# Fitting a nanobody to a KfrB domain

A surface that mixes oily and charged side chains asks two things of a binder. It has to cover the nonpolar groups closely enough to displace water, without leaving the neighbouring charges buried and unpartnered. This site on a KfrB domain-containing protein from Comamonadaceae poses that problem across a helix, several strands and their loops.

The target sequence: MSDATQRAELRKAELKKLQTFASNNDLAIEMADMKTGNYQGRMGVHTDSFITQHVGGRKLVVHDKAIVGRDMQPGMDVKIDYSARRGNQAEVTKLKPIQARGITR

The starting nanobody: DVQLVESGGGLVQAGGSLRLSCAASGFTLDGSLMYWGRQAPGKGREWVSGINGYFDKTAYAKSVKGRFTISRDNAKNTLYLQMNNLKPEDTALYYCARINPATFEVDYWGQGTQVTVSS

A model of the two together, with the target as the first chain:
Amino acid sequence: MSDATQRAELRKAELKKLQTFASNNDLAIEMADMKTGNYQGRMGVHTDSFITQHVGGRKLVVHDKAIVGRDMQPGMDVKIDYSARRGNQAEVTKLKPIQARGITR
Amino acid sequence: DVQLVESGGGLVQAGGSLRLSCAASGFTLDGSLMYWGRQAPGKGREWVSGINGYFDKTAYAKSVKGRFTISRDNAKNTLYLQMNNLKPEDTALYYCARINPATFEVDYWGQGTQVTVSS
């Protein structure tokens, strides 16, 4: 199996895991619109190639780390704008740094 | 009832090591989203390291990457944080937390275990 074919199969498996995760948690899930998408929310679970973003309405948007940046971390609050892309990179604006959060029990 | 109980903190000299434990009850750690956070005196809470039980993925804050290792033992339902090459700036109350997967917000906190790193 070629390296390109193996990478494609691994990425396909990653997406199936994200779809299963979303289904198990009653979340809708969709791939980012890489032409016109504009998203805001908290970054969530990730795989080797992808990271998800909670965009409200119990919905996850899947982003390719190669396009939004491999330094994205779970828990960051960000805005991601594909319509303002420069080359292959989406425009990412960090709204808050990663912080440990307290939620009343 | 969900409970998270941290242990393993203490006084250690700079360059030393500690292993923190977070014993979980009331839910299965396997398949859960967990993290370690810390709060130094006079500072806000800081995210330190997280583990995603759905995909077996870990993540670390830049300040601790290469020095700290998050892990879990599903048979003991316990989360760990191995802390090596400790520095005075690592001094803090360390706590574990569970993340609600639908919102990615904390739904339960432990009370914390104090780590004090002397020079």

All structures and binding outcomes here are computed predictions, not measurements. Residues are numbered sequentially along each chain, not by an antibody scheme.

At the start, all three of the nanobody's binding loops (CDRs) meet the target. Binder residues Leu33, Asn52, Tyr54, Phe55 and Pro101 gather around target Phe21 and Val45, while binder Phe104 lies against the strands. Binder Lys57 and Glu105 form salt bridges with target Asp48 and Arg42, respectively. Each candidate makes one change to the incumbent, the best design so far, and is compared with it.

## 1. Leu33Phe

The Leu33Phe mutation in CDR1 is predicted to compromise affinity for the target. Leucine rests on target Val45, but with phenylalanine the nanobody has no reliable placement. The ring may be too bulky for this spot, and the starting design remains the incumbent.

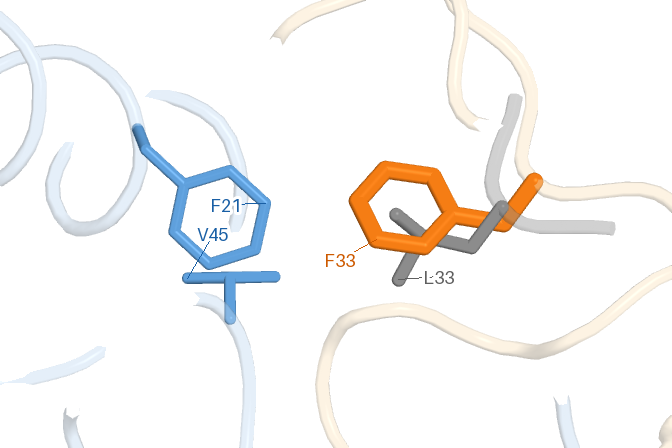
Leu33Phe, with the old side chain in gray, the new one in orange, and target Phe21 and Val45 in blue. Here and below, any dashes link polar atoms that lie close in one sampled model; the description keeps to bonds found in a majority of the models.

## 2. Phe55Tyr

Bottom line on Phe55Tyr: much poorer predicted binding. This CDR2 phenylalanine nestles among target Lys17, Leu18, Phe21 and Val45. Tyrosine adds only a hydroxyl, yet the modelled complex becomes uncertain. A plausible reason is the cost of burying a polar group in largely nonpolar surroundings. Phe55 stays.

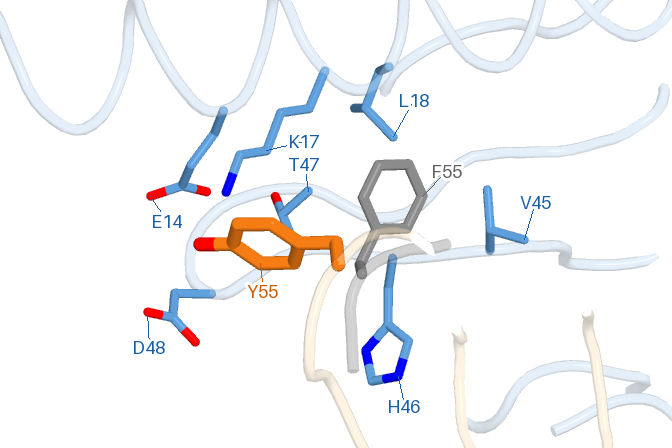
Phe55Tyr, shown with target residues including Lys17, Leu18, Val45 and Thr47.

## 3. Leu33Ile

The model suggests that Leu33Ile leaves affinity for the target higher than before. Where leucine touches target Val45, isoleucine leans on Phe21, and the nanobody shifts on the site. The two side chains are the same size but branch at different points, so the gain probably reflects shape. This candidate becomes the incumbent.

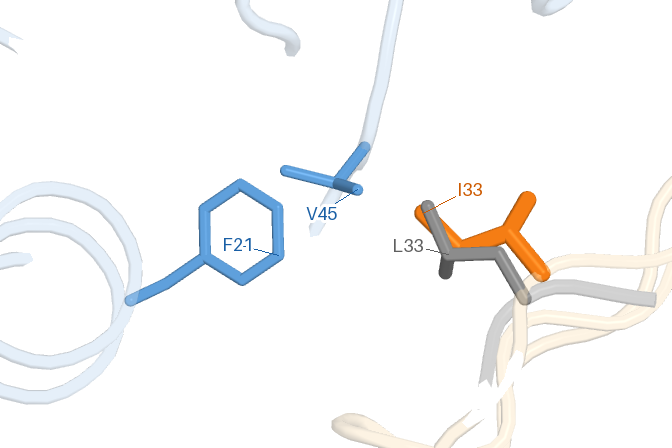
Leu33Ile beside target Phe21 and Val45.

## 4. Phe55Tyr with Ile33 in place

On the new incumbent, the Phe55Tyr mutation is predicted to compromise affinity severely. Phe55 now reaches target Thr47 as well as its earlier partners, but tyrosine again leaves the binding arrangement unresolved. The shift apparently makes the hydroxyl no more welcome, and the change is dropped.

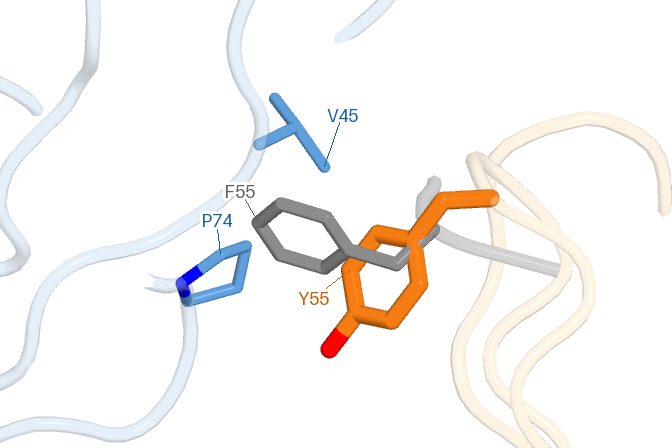
Phe55Tyr with target Val45 and Pro74, the old binder overlaid on the new pose.

## 5. Phe104Gly

Bottom line on Phe104Gly: poorer binding in the model. In the incumbent, this CDR3 residue covers target Arg42, Gly44, Val45 and His54, and makes a backbone hydrogen bond to Arg42. Glycine only grazes Arg42 and His54.

New contacts appear elsewhere, with binder Tyr35, Arg45 and Trp109 meeting target Ile98, Ala100 and Ile103, respectively. They do not seem to repay the loss of the ring, so Phe104 stays.

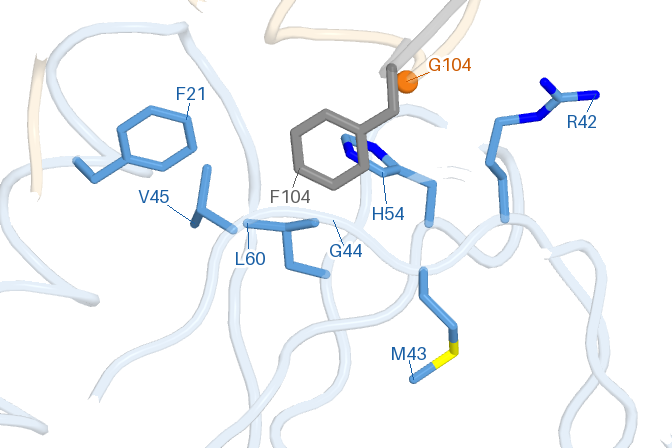
Phe104Gly among target residues including Arg42, Gly44, Val45 and His54.

## 6. Phe104Ile

The model suggests that Phe104Ile leaves affinity far lower than before. Phenylalanine spreads across the target's strands, whereas the isoleucine candidate cannot be placed with confidence. Being hydrophobic is apparently not enough here, and a thick, branched side chain may substitute badly for a flat ring. The incumbent holds.

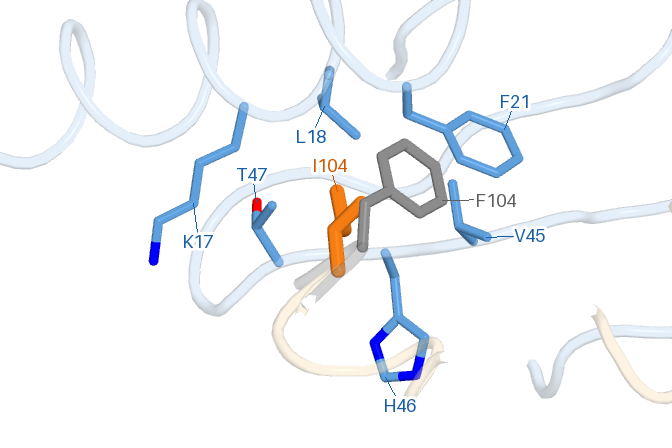
Phe104Ile, with the old binder laid onto the new pose and target residues including Leu18, Phe21 and Val45.

## 7. Ile33Met

The Ile33Met mutation is expected to weaken binding. Methionine keeps isoleucine's contact with target Phe21 and adds Val45, while binder Trp109 picks up target Ile103. These extra contacts do not explain the decline, although holding a flexible methionine still could carry a cost. Ile33 is retained.

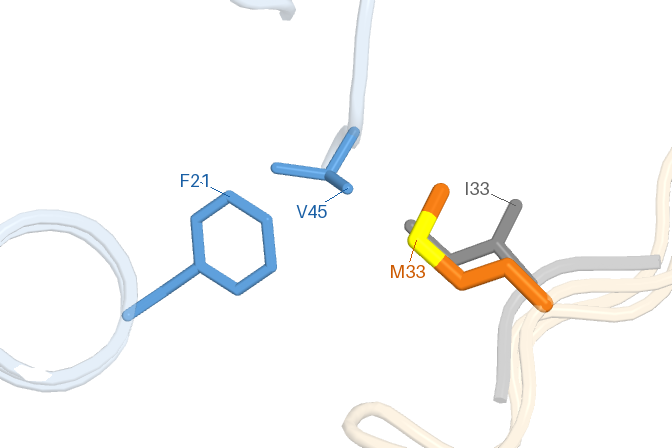
Ile33Met next to target Phe21 and Val45.

## 8. Asn52Asp

Bottom line on Asn52Asp: improved predicted binding. This CDR2 position only brushes target Val45 before and after the change, so the contacts offer no explanation. Aspartate keeps roughly the same shape while adding a negative charge, which might influence the loop or the local electrostatics. Asp52 joins Ile33 in the incumbent.

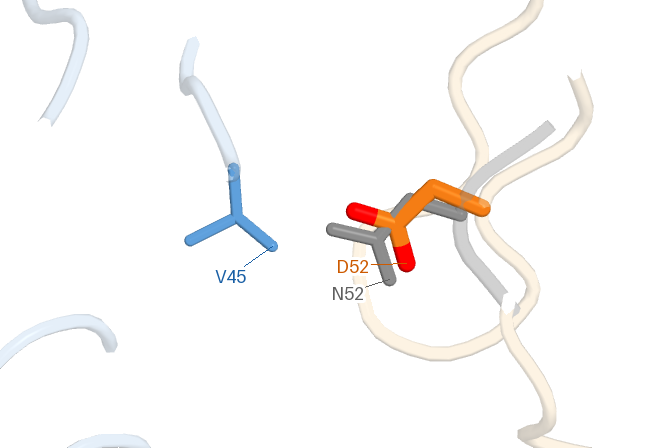
Asn52Asp near target Val45.

## 9. Tyr54Arg

The model suggests that Tyr54Arg lowers affinity sharply. The CDR2 tyrosine lies against target Phe21, while arginine makes only glancing contact with Phe21 and Asn24. Losing the packing between two aromatic rings is the likely cost, even though binder Glu105 regains its salt bridge to target Arg42. Tyr54 stays.

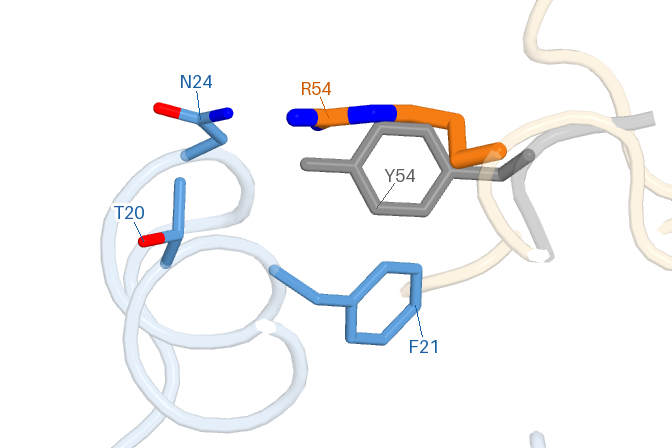
Tyr54Arg alongside target Thr20, Phe21 and Asn24.

## 10. Pro101Leu

The Pro101Leu mutation in CDR3 badly compromises computed affinity. Both residues sit against target Phe21 and Asn25, and the candidate also gains the salt bridge between binder Glu105 and target Arg42. The contacts leave the loss unexplained, though leucine may be too large for the loop to seat well. The change is discarded.

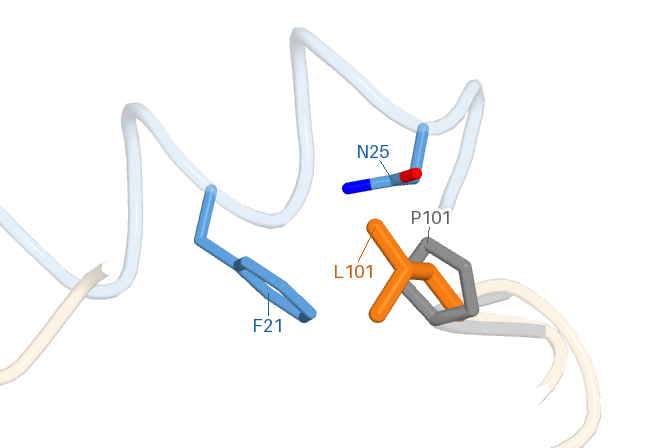
Pro101Leu with target Phe21 and Asn25.

## 11. Pro101Gly

Bottom line on Pro101Gly: predicted binding about the same. Proline's packing against target Phe21 and Asn25 gives way to faint contacts with those two, Leu27 and His54. Taken with the leucine result, this suggests that compactness matters more here than proline's rigidity. With no clear gain, the incumbent keeps Pro101.

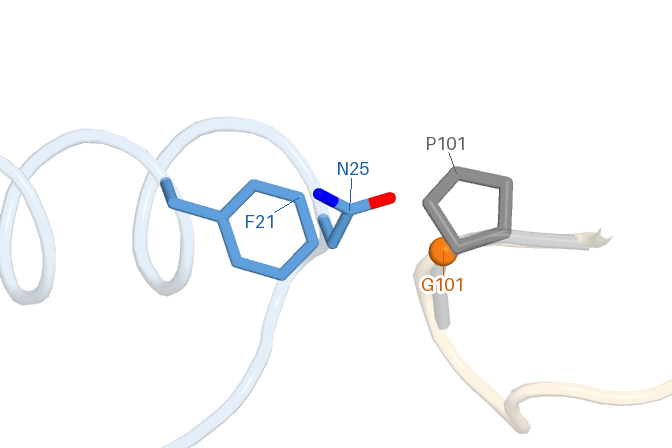
Pro101Gly beside target Phe21 and Asn25.

## 12. Asp52Pro

The model suggests that Asp52Pro leaves affinity far below the incumbent's. Proline sits more snugly on target Val45 than aspartate does, but binder Phe55 and Lys57 both lose touch with target Thr47. Its constrained backbone may bend CDR2 at the expense of these neighbours. Asp52 stays.

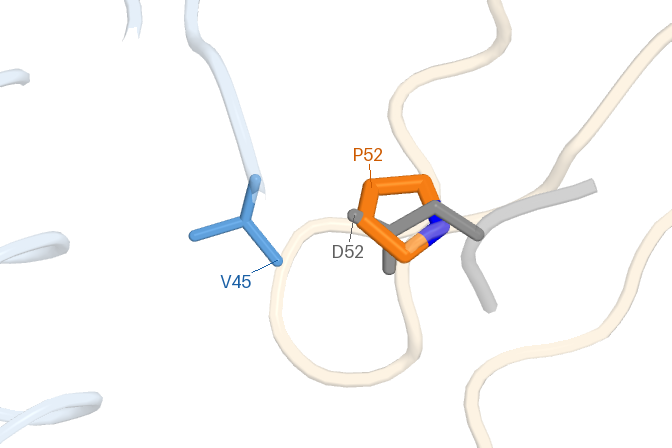
Asp52Pro next to target Val45.

## 13. Asp52Thr

The Asp52Thr mutation is predicted to reduce affinity for the target. Like proline, threonine turns a marginal contact with target Val45 into real packing, and it too is set aside. Aspartate outranks all three neutral residues seen here, which hints that its charge is worth more than closer contact.

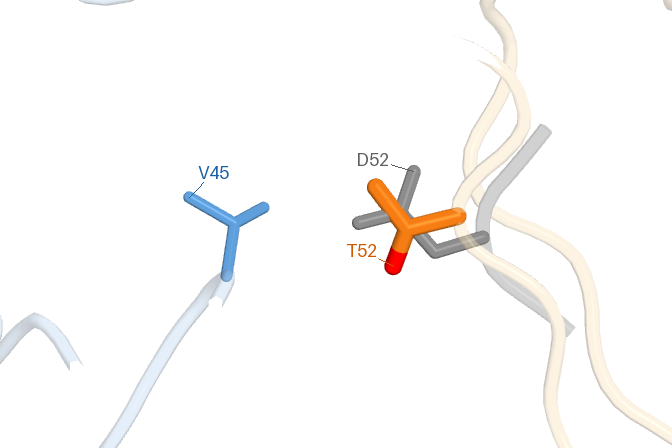
Asp52Thr shown with target Val45.

## 14. Glu105Arg

Bottom line on Glu105Arg: stronger binding in the model. In the incumbent, this CDR3 glutamate hardly reaches target Arg42. The new arginine lies against that residue, bringing two positive charges close together. Arginines can stack their flat ends, so better packing may outweigh the repulsion. The candidate takes over as incumbent, carrying Ile33, Asp52 and Arg105.

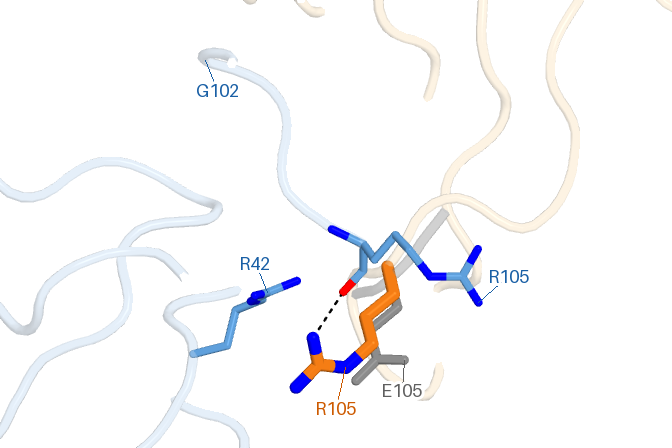
The binder's Glu105Arg change with target Arg42, Gly102 and the target's own Arg105.

## 15. Lys57Leu

The model suggests that Lys57Leu leaves affinity much lower than before. This CDR2 lysine runs along target His46 and Thr47 and forms a salt bridge with Asp48. Leucine preserves the packing, and binder Phe104 gains contact with target Val45, but the charge pair is gone. That points to the salt bridge as the important loss, and Lys57 stays.

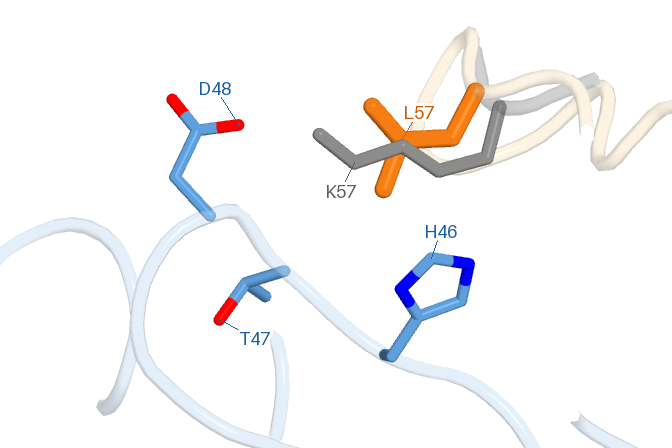
Lys57Leu beside target His46, Thr47 and Asp48.

## 16. Phe104Thr

The Phe104Thr mutation is predicted to cost a great deal of affinity. In this incumbent, the ring contacts target Arg42, Gly44, His54, Pro74 and Gly75. Threonine keeps only Arg42 and His54 and loses the backbone hydrogen bond to Arg42.

The nanobody also moves. Binder Tyr54 gives up its packing and backbone hydrogen bond with target Lys17, and binder Ala102 loses its backbone hydrogen bond to target His54. Phe104 seems to help position both loops, and it is retained.

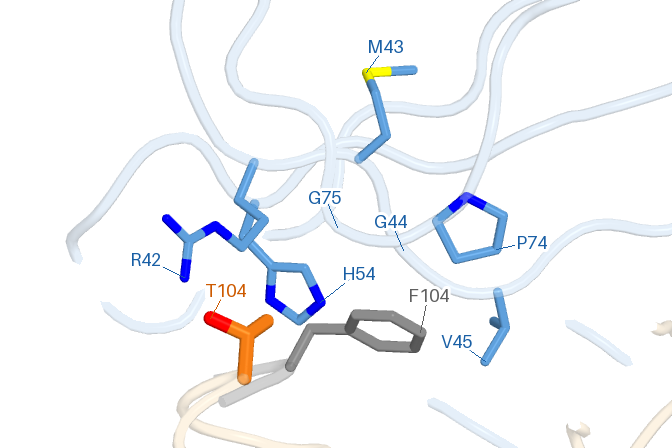
Phe104Thr among target residues including Arg42, Gly44, His54, Pro74 and Gly75.

## 17. Phe55Asp

Bottom line on Phe55Asp: far weaker expected binding. Phenylalanine links target Lys17, Leu18 and Phe21 on the helix with Val45 and Thr47, while aspartate yields no dependable complex. A short, charged side chain probably leaves that space unfilled and is costly to strip of water. The incumbent is unchanged.

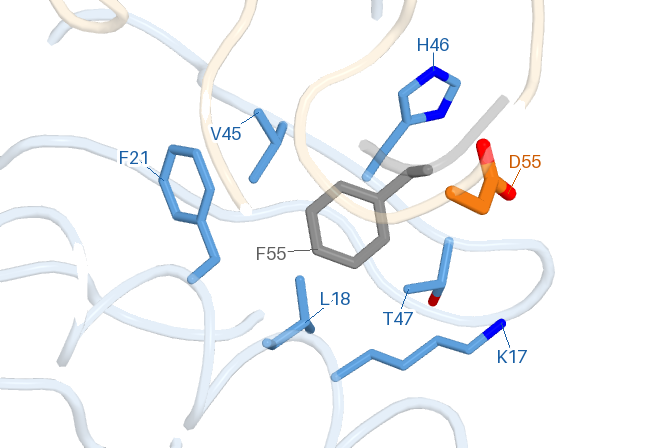
Phe55Asp with target Lys17, Leu18, Phe21, Val45, His46 and Thr47.

## 18. Phe55Gln

The model suggests that Phe55Gln leaves affinity greatly reduced. Glutamine is neutral and longer than aspartate, but the ring's contacts with the target's helix and Val45 again give way to an uncertain placement. All three replacements tried here add polarity, which may be their shared problem. Phe55 stays.

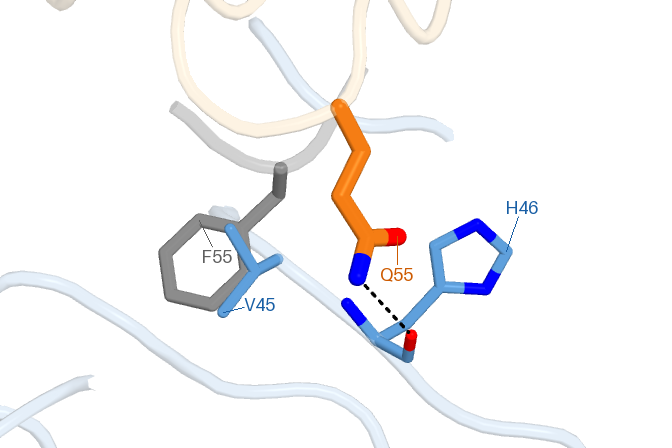
Phe55Gln with target Val45 and His46, the old binder superimposed on the new pose.

## The best design

The top candidate is Leu33Ile/Asn52Asp/Glu105Arg. It is predicted to bind far better than the starting nanobody, and its interface is modelled with confidence. Alongside the CDR contacts, binder framework residues Trp47, Tyr95 and Trp109 gather around target Ile103.

Its sequence: DVQLVESGGGLVQAGGSLRLSCAASGFTLDGSIMYWGRQAPGKGREWVSGIDGYFDKTAYAKSVKGRFTISRDNAKNTLYLQMNNLKPEDTALYYCARINPATFRVDYWGQGTQVTVSS

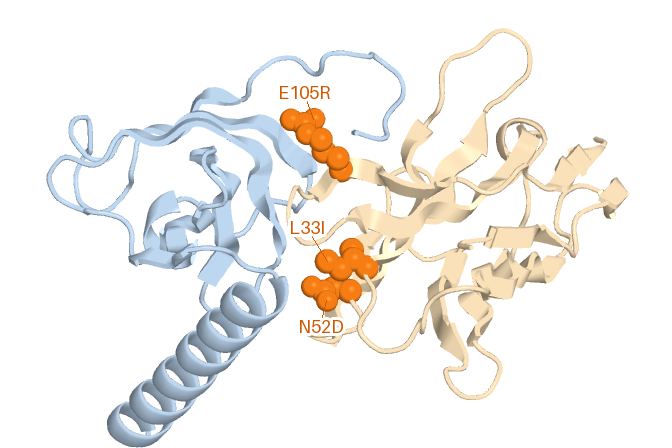
The whole final complex, with the target in pale blue, the binder in pale orange and the Leu33Ile/Asn52Asp/Glu105Arg side chains as orange spheres.

## What this target wants from a binder

The predictions favor an interface carried by three aromatic rings and a salt bridge. Binder Phe55 sits between the target's helix and Val45, Tyr54 covers target Lys17 and Phe21, and Phe104 lies over the strands near target Arg42 and His54. Binder Lys57 supplies the positive partner for target Asp48. Every replacement tried at these four positions lowers predicted affinity.

Around that core, the predictions favor isoleucine at binder position 33, aspartate at 52, a compact proline or glycine at 101, and arginine over glutamate at 105. Ile33 and Asp52 are not among the final design's main contacts, so residues at the margins can matter too.

The changes they disfavor are polar groups at 55, loss of the ring at 54 or 104, loss of the charge at 57, proline or threonine at 52, phenylalanine or methionine at 33, and leucine's extra bulk at 101. They also caution against judging a change by one interaction, since added packing can accompany weaker predicted binding, and a pair of like charges can accompany a gain.